# Design review: a minibinder against a NIPSNAP domain-containing protein

The target is a NIPSNAP domain-containing protein.

Target sequence: MFYRRKHYIIKSSFIETFNDHFNNTNLPNQLKHGSRLVGRWMRDQKDGTTEVFAIWEYDHYEDYIAIETQIKNDRAHVARIKDWYELHGGRDHVLSEYILEVKNEALEDTVSK

Starting binder: SLLKEIKEYFRRYKSDKEEFKKYLKELLERYEKENSDIDVEIFEYIIDDSKDAEELYDDIIDRFFR

Predicted complex (target, then binder):
């Protein structure tokens, strides 16, 4: 098993738009290409930002790499992502005002079988 | 911070794909050491496959914000 955490800090006023984007666009695309979602959670940081993270599961690291390559080559999906940025003020605006931090981190399972 | 650095370097080198590639590889190596981020291999693949600096920038930025 390979596990990764995708982690964000989001301006709280944008959180509904950000989560709708995930549920309507990124989640269906990830599932279509074979990623498995363990879960996705948020926590209000009480400073005008919200922490969001998801844990994804793969059989092997190589499966994660292959899936990400397939997503890159999914032209219709890539176009939908670009259109979403334009709808919300353009890429530079969204990335400077709303999506404040992004991380993608390998996780090690600590639970004994 | 990584995002801000990528944006600034693209602004500076958008007409010079090879210089932009060099900067990105150096930045990703530093970022991997400091943060244990696993996107480095995927970004290196994108870097090797891209046709010009604008395409490379778009692909990397889209990776951060899916």
């Amino acid at each position: 098993m390979f596990y990764r955490r995708k982690h964000y800090i989001i301006k709280s006023s944008f959180i509904e738009t950000f989560n709708d984007h995930f549920n309507n666009t990124n989640l269906p695309n990830q599932l279509k290409h074979g990623s498995r979602l363990v879960g996705r959670w948020m926590r209000d940081q009480k400073d005008g930002t919200t922490e969001v993270f998801a844990i994804w599961e793969y059989d092997h690291y190589e499966d994660y790499i292959a899936i990400e390559t397939q997503i890159k080559n999914d032209r219709a999906h890539v176009a939908r992502i670009k259109d979403w940025y334009e709808l919300h003020g353009g890429r530079d605006h969204v990335l400077s005002e709303y999506i404040l931090e992004v991380k993608n981190e390998a996780l090690e399972d600590t639970v004994s079988k | 911070s990584l995002l801000k650095e990528i944006k600034e370097y693209f602004r500076r080198y958008k007409s010079d794909k090879e210089e932009f590639k060099k900067y990105l590889k150096e930045l990703l190596e530093r970022y991997e050491k400091e943060n244990s981020d696993i996107d480095v291999e995927i970004f290196e693949y994108i870097i090797d496959d891209s046709k010009d600096a604008e395409e490379l920038y778009d692909d990397i930025i889209d990776r951060f914000f899916r």

However plausible, the structures and binding effects described here are computed predictions, not measurements.

## Variant 1: p.Ile38Trp, p.Phe64Tyr

Binder Ile38 in helix 3 grows to tryptophan, and Phe64 in helix 4 gains a hydroxyl. Their original contacts are unknown because the starting design has no reliable placement on the target. The variant scores about the same and is equally hard to place, so the start remains the working design.

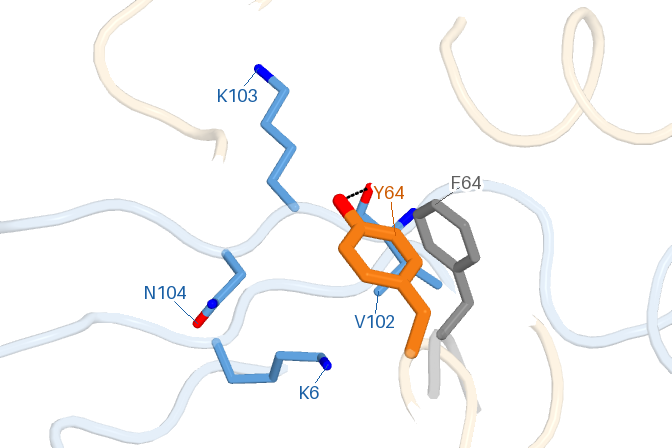
p.Phe64Tyr near target Lys6 and Val102, with the old side chain gray, the new one orange and target residues blue. The close-ups each come from a single predicted structure, whose polar contacts are dashed; the text follows the consensus of the predictions, so the two can differ.

## Variant 2: p.Ile38Val, p.Arg63Lys, p.Phe64Gly

Binder Ile38 shrinks, Arg63 in helix 4 swaps one positive group for another, and Phe64 loses its side chain. The variant underperforms in silico and is dropped. Its placement is uncertain, though glycine may loosen helix 4.

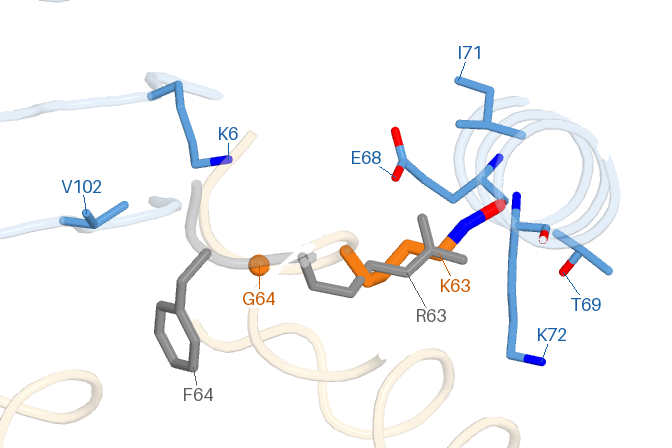
p.Arg63Lys and p.Phe64Gly with target Lys6, Glu68, Lys72 and Val102.

## Variant 3: p.Leu3Met

Flexible methionine replaces binder Leu3 in helix 1. The modelled interaction is essentially unchanged, as is plausible for a conservative hydrophobic swap. No dependable binding mode appears, and leucine stays.

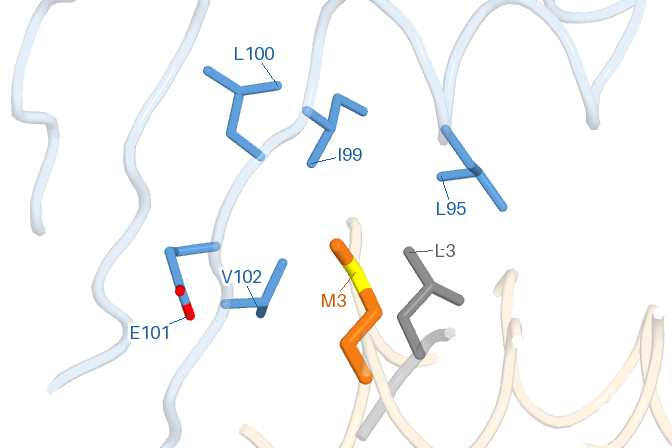
p.Leu3Met with target Leu95, Ile99 and Leu100.

## Variant 4: p.Leu2Phe, p.Glu18Pro, p.Asp62Asn

These replacements add a ring to helix 1, put proline in helix 2 and remove a charge from helix 4. The variant scores about level with the working design and is not kept. It can be placed, but binder Asn62 only grazes target Val78, Ile81, Tyr85 and Arg91, while binder Phe2 and Pro18 find no lasting partner.

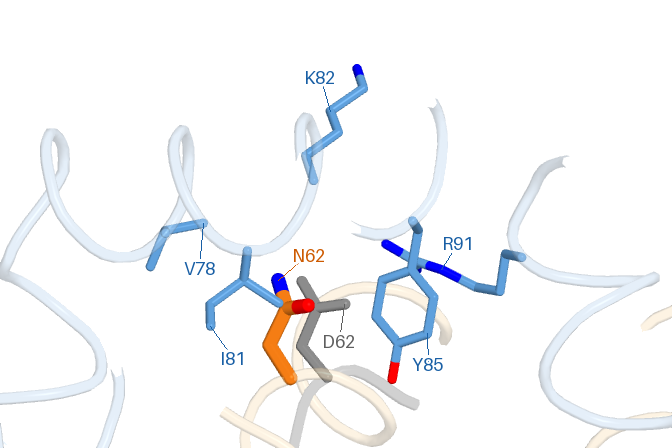
p.Asp62Asn with target Val78, Ile81, Tyr85 and Arg91.

## Variant 5: p.Asp39Asn

Binder Asp39 in helix 3 becomes a neutral amide. The modelled interaction gets weaker, so aspartate stays. Because the shapes are similar, the carboxylate probably matters, although no trustworthy contacts show why.

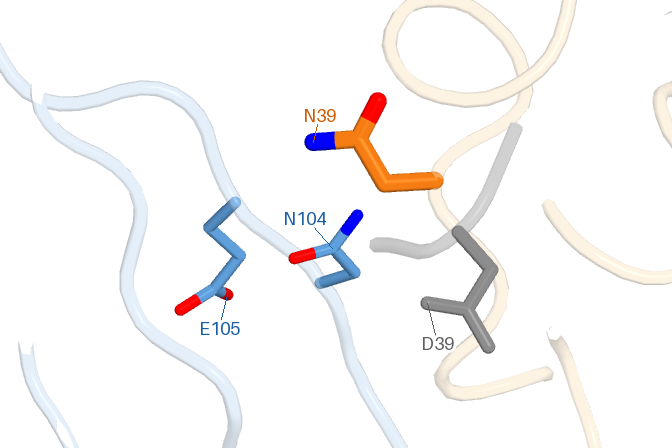
p.Asp39Asn with target Asn104 and Glu105, the old binder overlaid on the new pose.

## Variant 6: p.Leu3Lys, p.Ile38Val

Binder Leu3 takes a positive charge and Ile38 loses a carbon. The pair scores below the working design and is discarded. Reduced hydrophobic surface could be responsible, but the complex is too uncertain to tell.

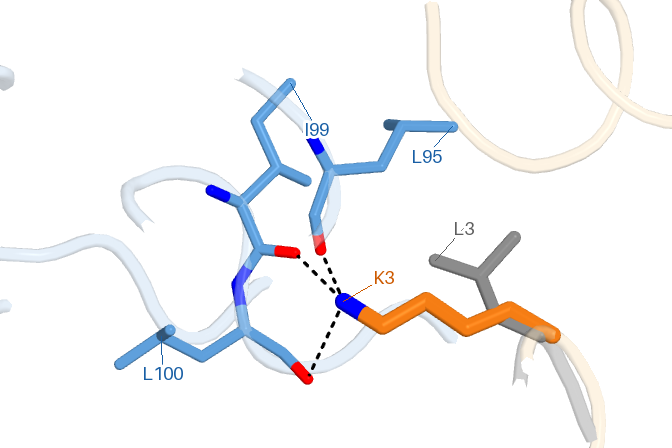
p.Leu3Lys with target Leu95, Ile99 and Leu100.

## Variant 7: p.Asp58Glu

Binder Asp58 in helix 4 lengthens while keeping its charge. Performance in silico is about the same, and aspartate stays. The new glutamate rests against target Arg91 in a salt bridge, which apparently brings no net advantage.

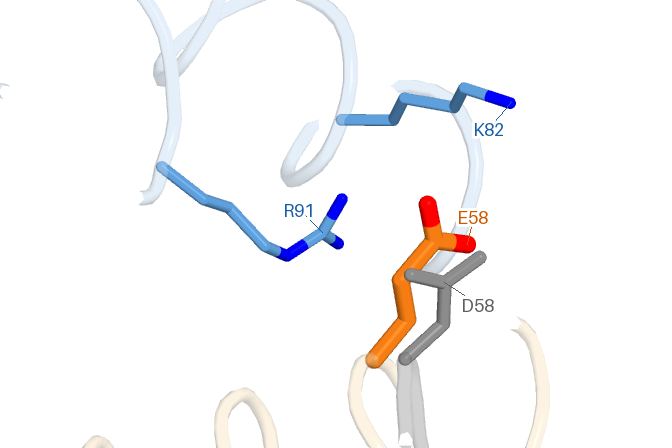
p.Asp58Glu with target Lys82 and Arg91.

## Variant 8: p.Asp62Gly, p.Phe64Asp

In binder helix 4, Asp62 loses its side chain and Phe64 becomes acidic. This variant underperforms in silico and is set aside. No clear placement emerges; a less stable helix or lost hydrophobicity could each contribute.

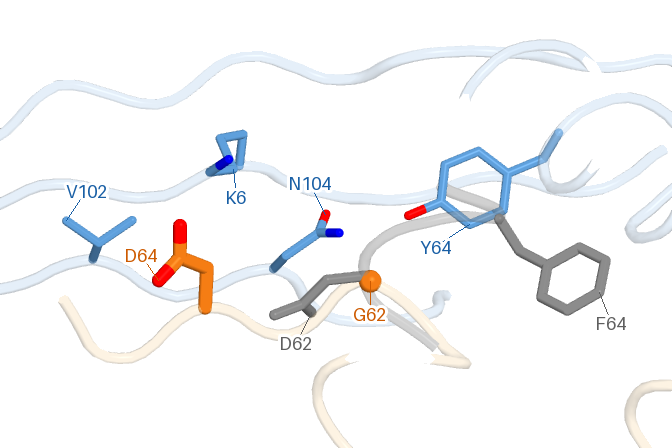
p.Phe64Asp and p.Asp62Gly with target Lys6, Tyr64 and Val102, the old binder overlaid on the new pose.

## Variant 9: p.Lys7Gln, p.Ile38Ala

Binder Lys7 in helix 1 is neutralized and Ile38 is cut to a methyl. The modelled interaction weakens, placement stays unresolved, and neither is kept. Every variant so far that shrinks Ile38 fares worse, though always alongside other replacements.

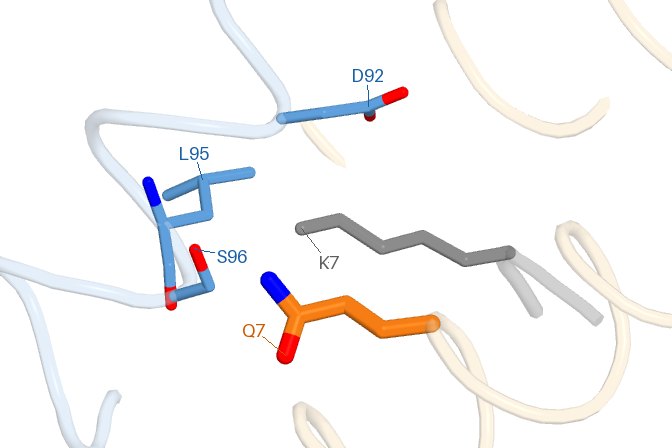
p.Lys7Gln with target Asp92, Leu95 and Ser96.

## Variant 10: p.Ser36Val, p.Phe64Leu

Binder Ser36 in helix 3 and Phe64, neither with established contacts, both become aliphatic. The variant scores far above the start and becomes the working design.

The binder now has a defined position. Its Leu64 lies against target Val102 and forms a backbone hydrogen bond to target Lys6, while its Val36 has no consistent target contact. Leucine may fit against these target strands better than a rigid ring, although a contribution from Val36 cannot be excluded.

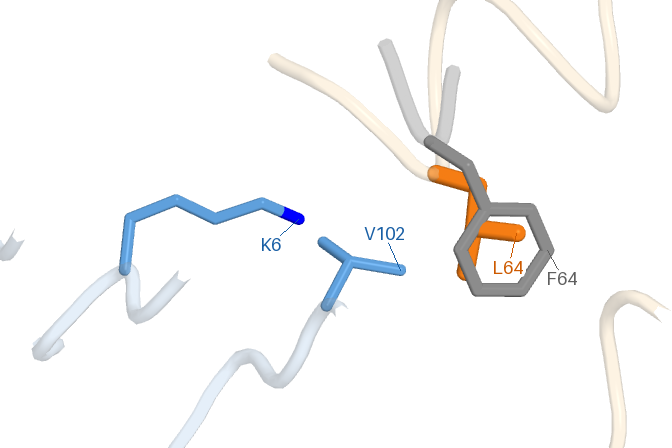
p.Phe64Leu with target Lys6 and Val102.

## Variant 11: p.Ile38Gly, p.Asp58Trp

Binder Ile38 touches target Ala106, and binder Asp58 lies against target Arg91 in a salt bridge. With glycine and tryptophan there, the modelled interaction gets much weaker, and both are rejected. The defined placement disappears, plausibly because a hydrophobic anchor and a charge pair go together.

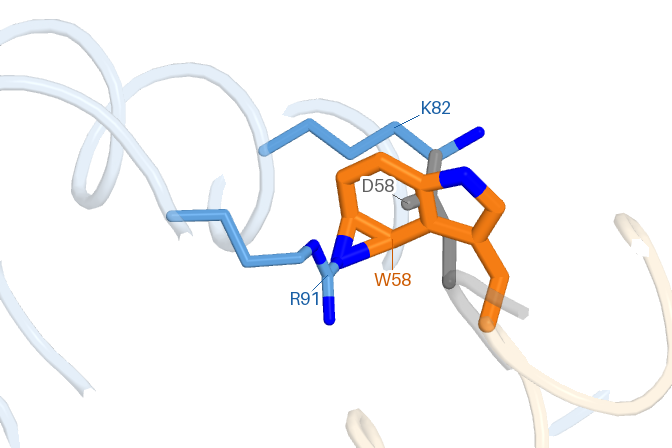
p.Asp58Trp with target Lys82 and Arg91.

## Variant 12: p.Leu64Tyr

Tyrosine replaces binder Leu64, which contacts target Lys6 and Val102. The variant scores far below the working design, so leucine stays. The binder can no longer be placed reliably despite retaining Val36, suggesting that a ring at position 64 obstructs the backbone's approach to the target.

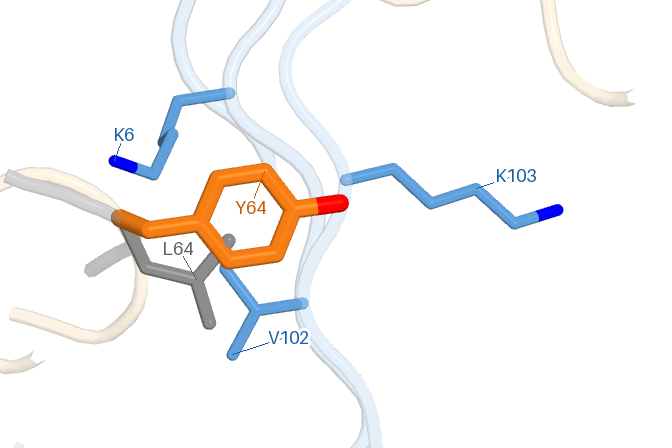
p.Leu64Tyr with target Lys6, Val102 and Lys103.

## Variant 13: p.Ile46Gln

Binder Ile46 in helix 3 leans on target Lys72. Glutamine here underperforms badly in silico and is not adopted. Placement becomes uncertain, perhaps because a polar amide poorly replaces hydrophobic support for the lysine's carbon chain or the binder's own core.

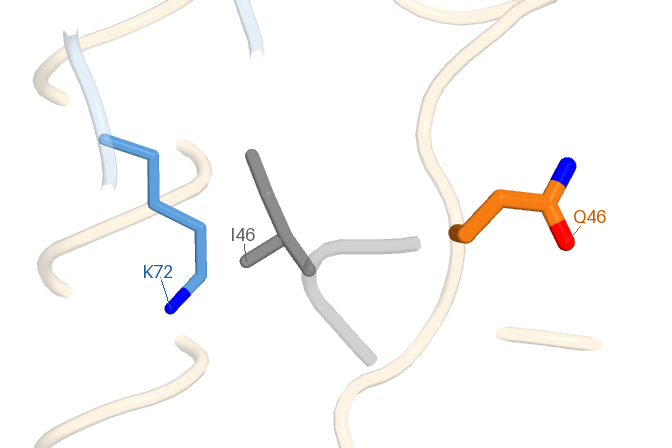
p.Ile46Gln with target Lys72, the variant overlaid on the earlier design's pose.

## Variant 14: p.Glu41Asn, p.Asp59Lys, p.Arg63Gln

Binder Glu41 in helix 3 hydrogen-bonds to target Tyr61, and binder Asp59 in helix 4 forms salt bridges with target Lys72 and Arg75. Binder Arg63 pairs with target Glu68 and hydrogen-bonds to target Tyr64, but sits near the target's like-charged Arg4 and Lys6. Replacing all three greatly weakens the modelled interaction, and the working design stands.

Binder Asn41 and Lys59 disengage, while Gln63 keeps a hydrogen bond to target Glu68. Binder Tyr45 and Asp49 also lose target contacts. Charge reversal beside target Lys72 and Arg75 is a likely cause, but it is not tested alone.

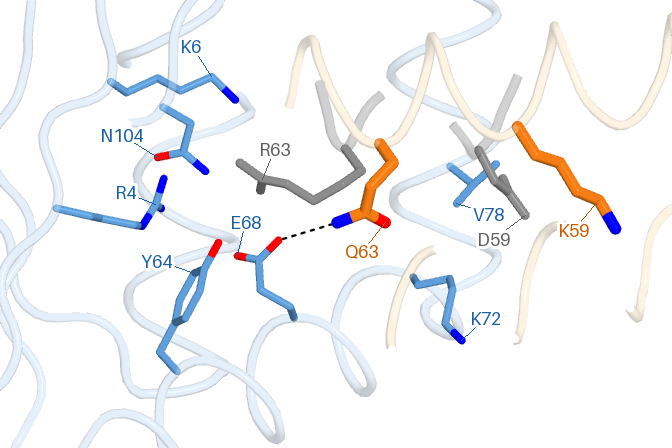
p.Arg63Gln and p.Asp59Lys with target Arg4, Lys6, Tyr64, Glu68 and Lys72.

## Variant 15: p.Leu64Ile

Binder Leu64, which touches target Val102 and bonds to target Lys6, becomes its beta-branched isomer. The variant outperforms the working design in silico and takes its place.

Ile64 keeps the backbone bond but loses the Val102 contact. Binder Arg63 also loses its bond to target Tyr64, and binder Phe65 its packing against target Tyr8. These losses do not explain the gain; beta branching may favor an extended backbone beside the target strand.

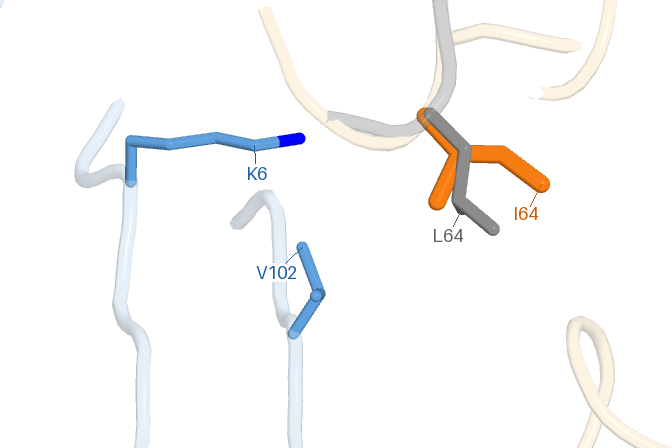
p.Leu64Ile with target Lys6 and Val102.

## Variant 16: p.Lys7Met, p.Phe65Val

Binder Lys7 only brushes target Leu95 and Ser96. Binder Phe65, ending helix 4, makes a backbone hydrogen bond to target Tyr8 and nestles against target Leu95, Ile99 and Val102. The modelled interaction gets stronger with both replacements, and they are carried forward.

Met7 meets target Asp92 and Leu95, while Val65 retains only the backbone bond. Binder Arg66 shifts its backbone bond from target Arg4 to Tyr8 and stops packing against target Glu68, and binder Ile42 leaves target Ile65. Methionine may cover Leu95 while valine lets the tail align with the strand, but their effects cannot be separated.

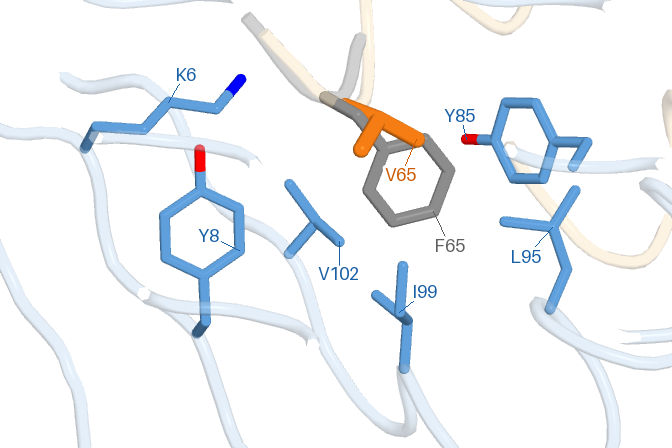
p.Phe65Val with target Tyr8, Leu95, Ile99 and Val102.

## Variant 17: p.Glu41Trp, p.Tyr57Gln

Binder Glu41 hydrogen-bonds to target Tyr61 and touches target Ile65. Binder Tyr57 in helix 4 lies on target Arg91 and hydrogen-bonds to target Asp92. The variant scores far below the working design and is dropped.

Trp41 touches Tyr61 without the hydrogen bond, and Gln57 holds no lasting contact. Binder Ile38 and Asp39 trade bonds to target Tyr61 and Tyr64 for new contacts with target Asn104. Either the lost tyrosine or the added bulk could account for the decline.

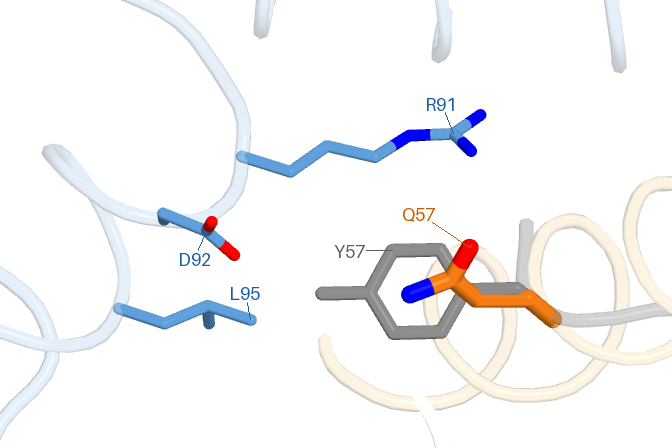
p.Tyr57Gln with target Arg91, Asp92 and Leu95.

## Variant 18: p.Ile60Ala, p.Val65Leu

Binder Ile60 in helix 4 has no persistent target contact, while Val65 bonds through its backbone to target Tyr8. The pair of replacements underperforms in silico and is not retained.

Leu65 keeps that bond and reaches target Ile99 and Val102, yet binder Ile38 and Asp39 lose hydrogen bonds to target Tyr61, Tyr64 and Asn104. Ala60 stays off the interface. Alanine may weaken the binder's core, or leucine may shift its seating.

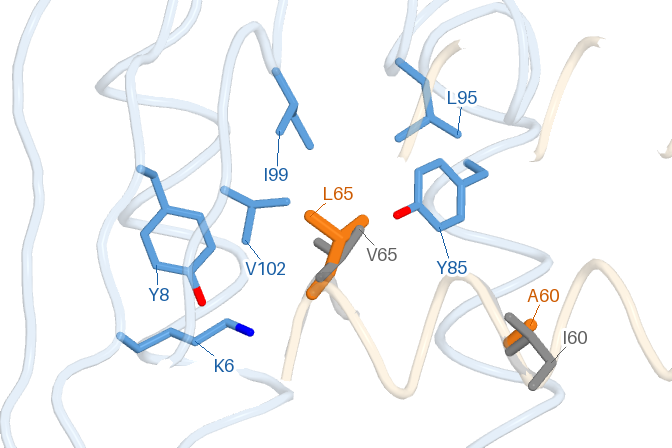
p.Val65Leu and p.Ile60Ala with target Tyr8, Ile99 and Val102.

## Variant 19: p.Lys4Arg, p.Tyr9Leu, p.Asp62Asn

Binder Lys4 and Tyr9 in helix 1 lack regular target partners, while binder Asp62 forms a salt bridge with target Arg91. The variant scores above the working design, and all three replacements are kept.

Binder Arg4 hydrogen-bonds to the backbone of target Leu95, Ile99 and Leu100, whereas Leu9 remains unengaged. Asn62 touches target Ile81 and hydrogen-bonds to Arg91. Binder Glu55 loses salt bridges to target Lys72 and Arg75, and binder Ile61 leaves Arg91. Arginine's ability to reach several carbonyls may drive the gain, since p.Asp62Asn belongs to a neutral variant earlier, but that comparison has a different background.

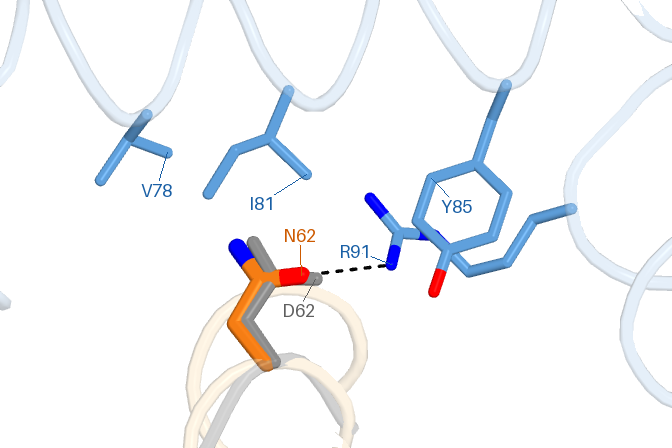
p.Asp62Asn with target Val78, Ile81, Tyr85 and Arg91.

## The resulting design

Variant 19 is the best overall, scoring far above the start with a confidently predicted interface. It carries p.Lys4Arg, p.Lys7Met, p.Tyr9Leu, p.Ser36Val, p.Asp62Asn, p.Phe64Ile and p.Phe65Val.

Final binder: SLLREIMELFRRYKSDKEEFKKYLKELLERYEKENVDIDVEIFEYIIDDSKDAEELYDDIINRIVR

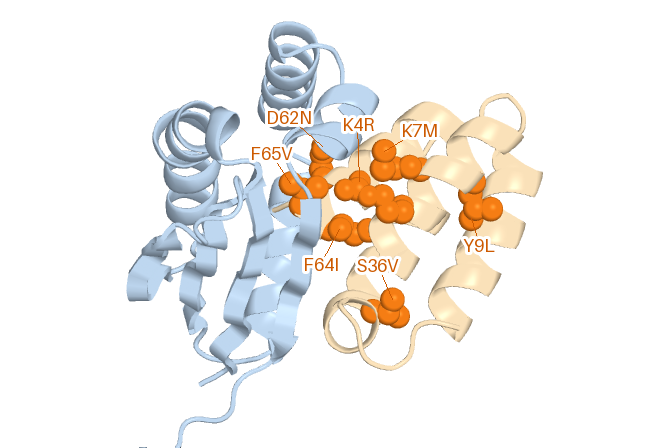
The final complex, with the target pale blue, the binder pale orange and side chains that differ from the start as orange spheres.

## What this target wants from a binder

The predictions favor a binder whose residues 64 to 66 offer backbone hydrogen bonds to target Lys6 and Tyr8. The clearest preference is for a medium aliphatic side chain at binder position 64, with isoleucine above leucine and tyrosine far behind. Single replacements also support hydrophobic Ile46 against target Lys72, and acidic Asp39 beside target Tyr64 and Asn104.

Combined replacements give less certain support to binder Ile38 near target Ala106, an acid at binder 59 facing target Lys72 and Arg75, and binder Tyr57 and Asp58 against target Arg91. With the same caution, they favor compact valine at binder 65, and binder Arg4 and Met7 around target Leu95.

The predictions disfavor a ring at binder position 64, glutamine at 46 and neutralizing 39, along with combinations that shrink 38 or 60 or reverse the charge at 59. Extra local packing is a poor guide by itself: at positions 64 and 65, the favored variants give up side-chain contacts while preserving the backbone bonds.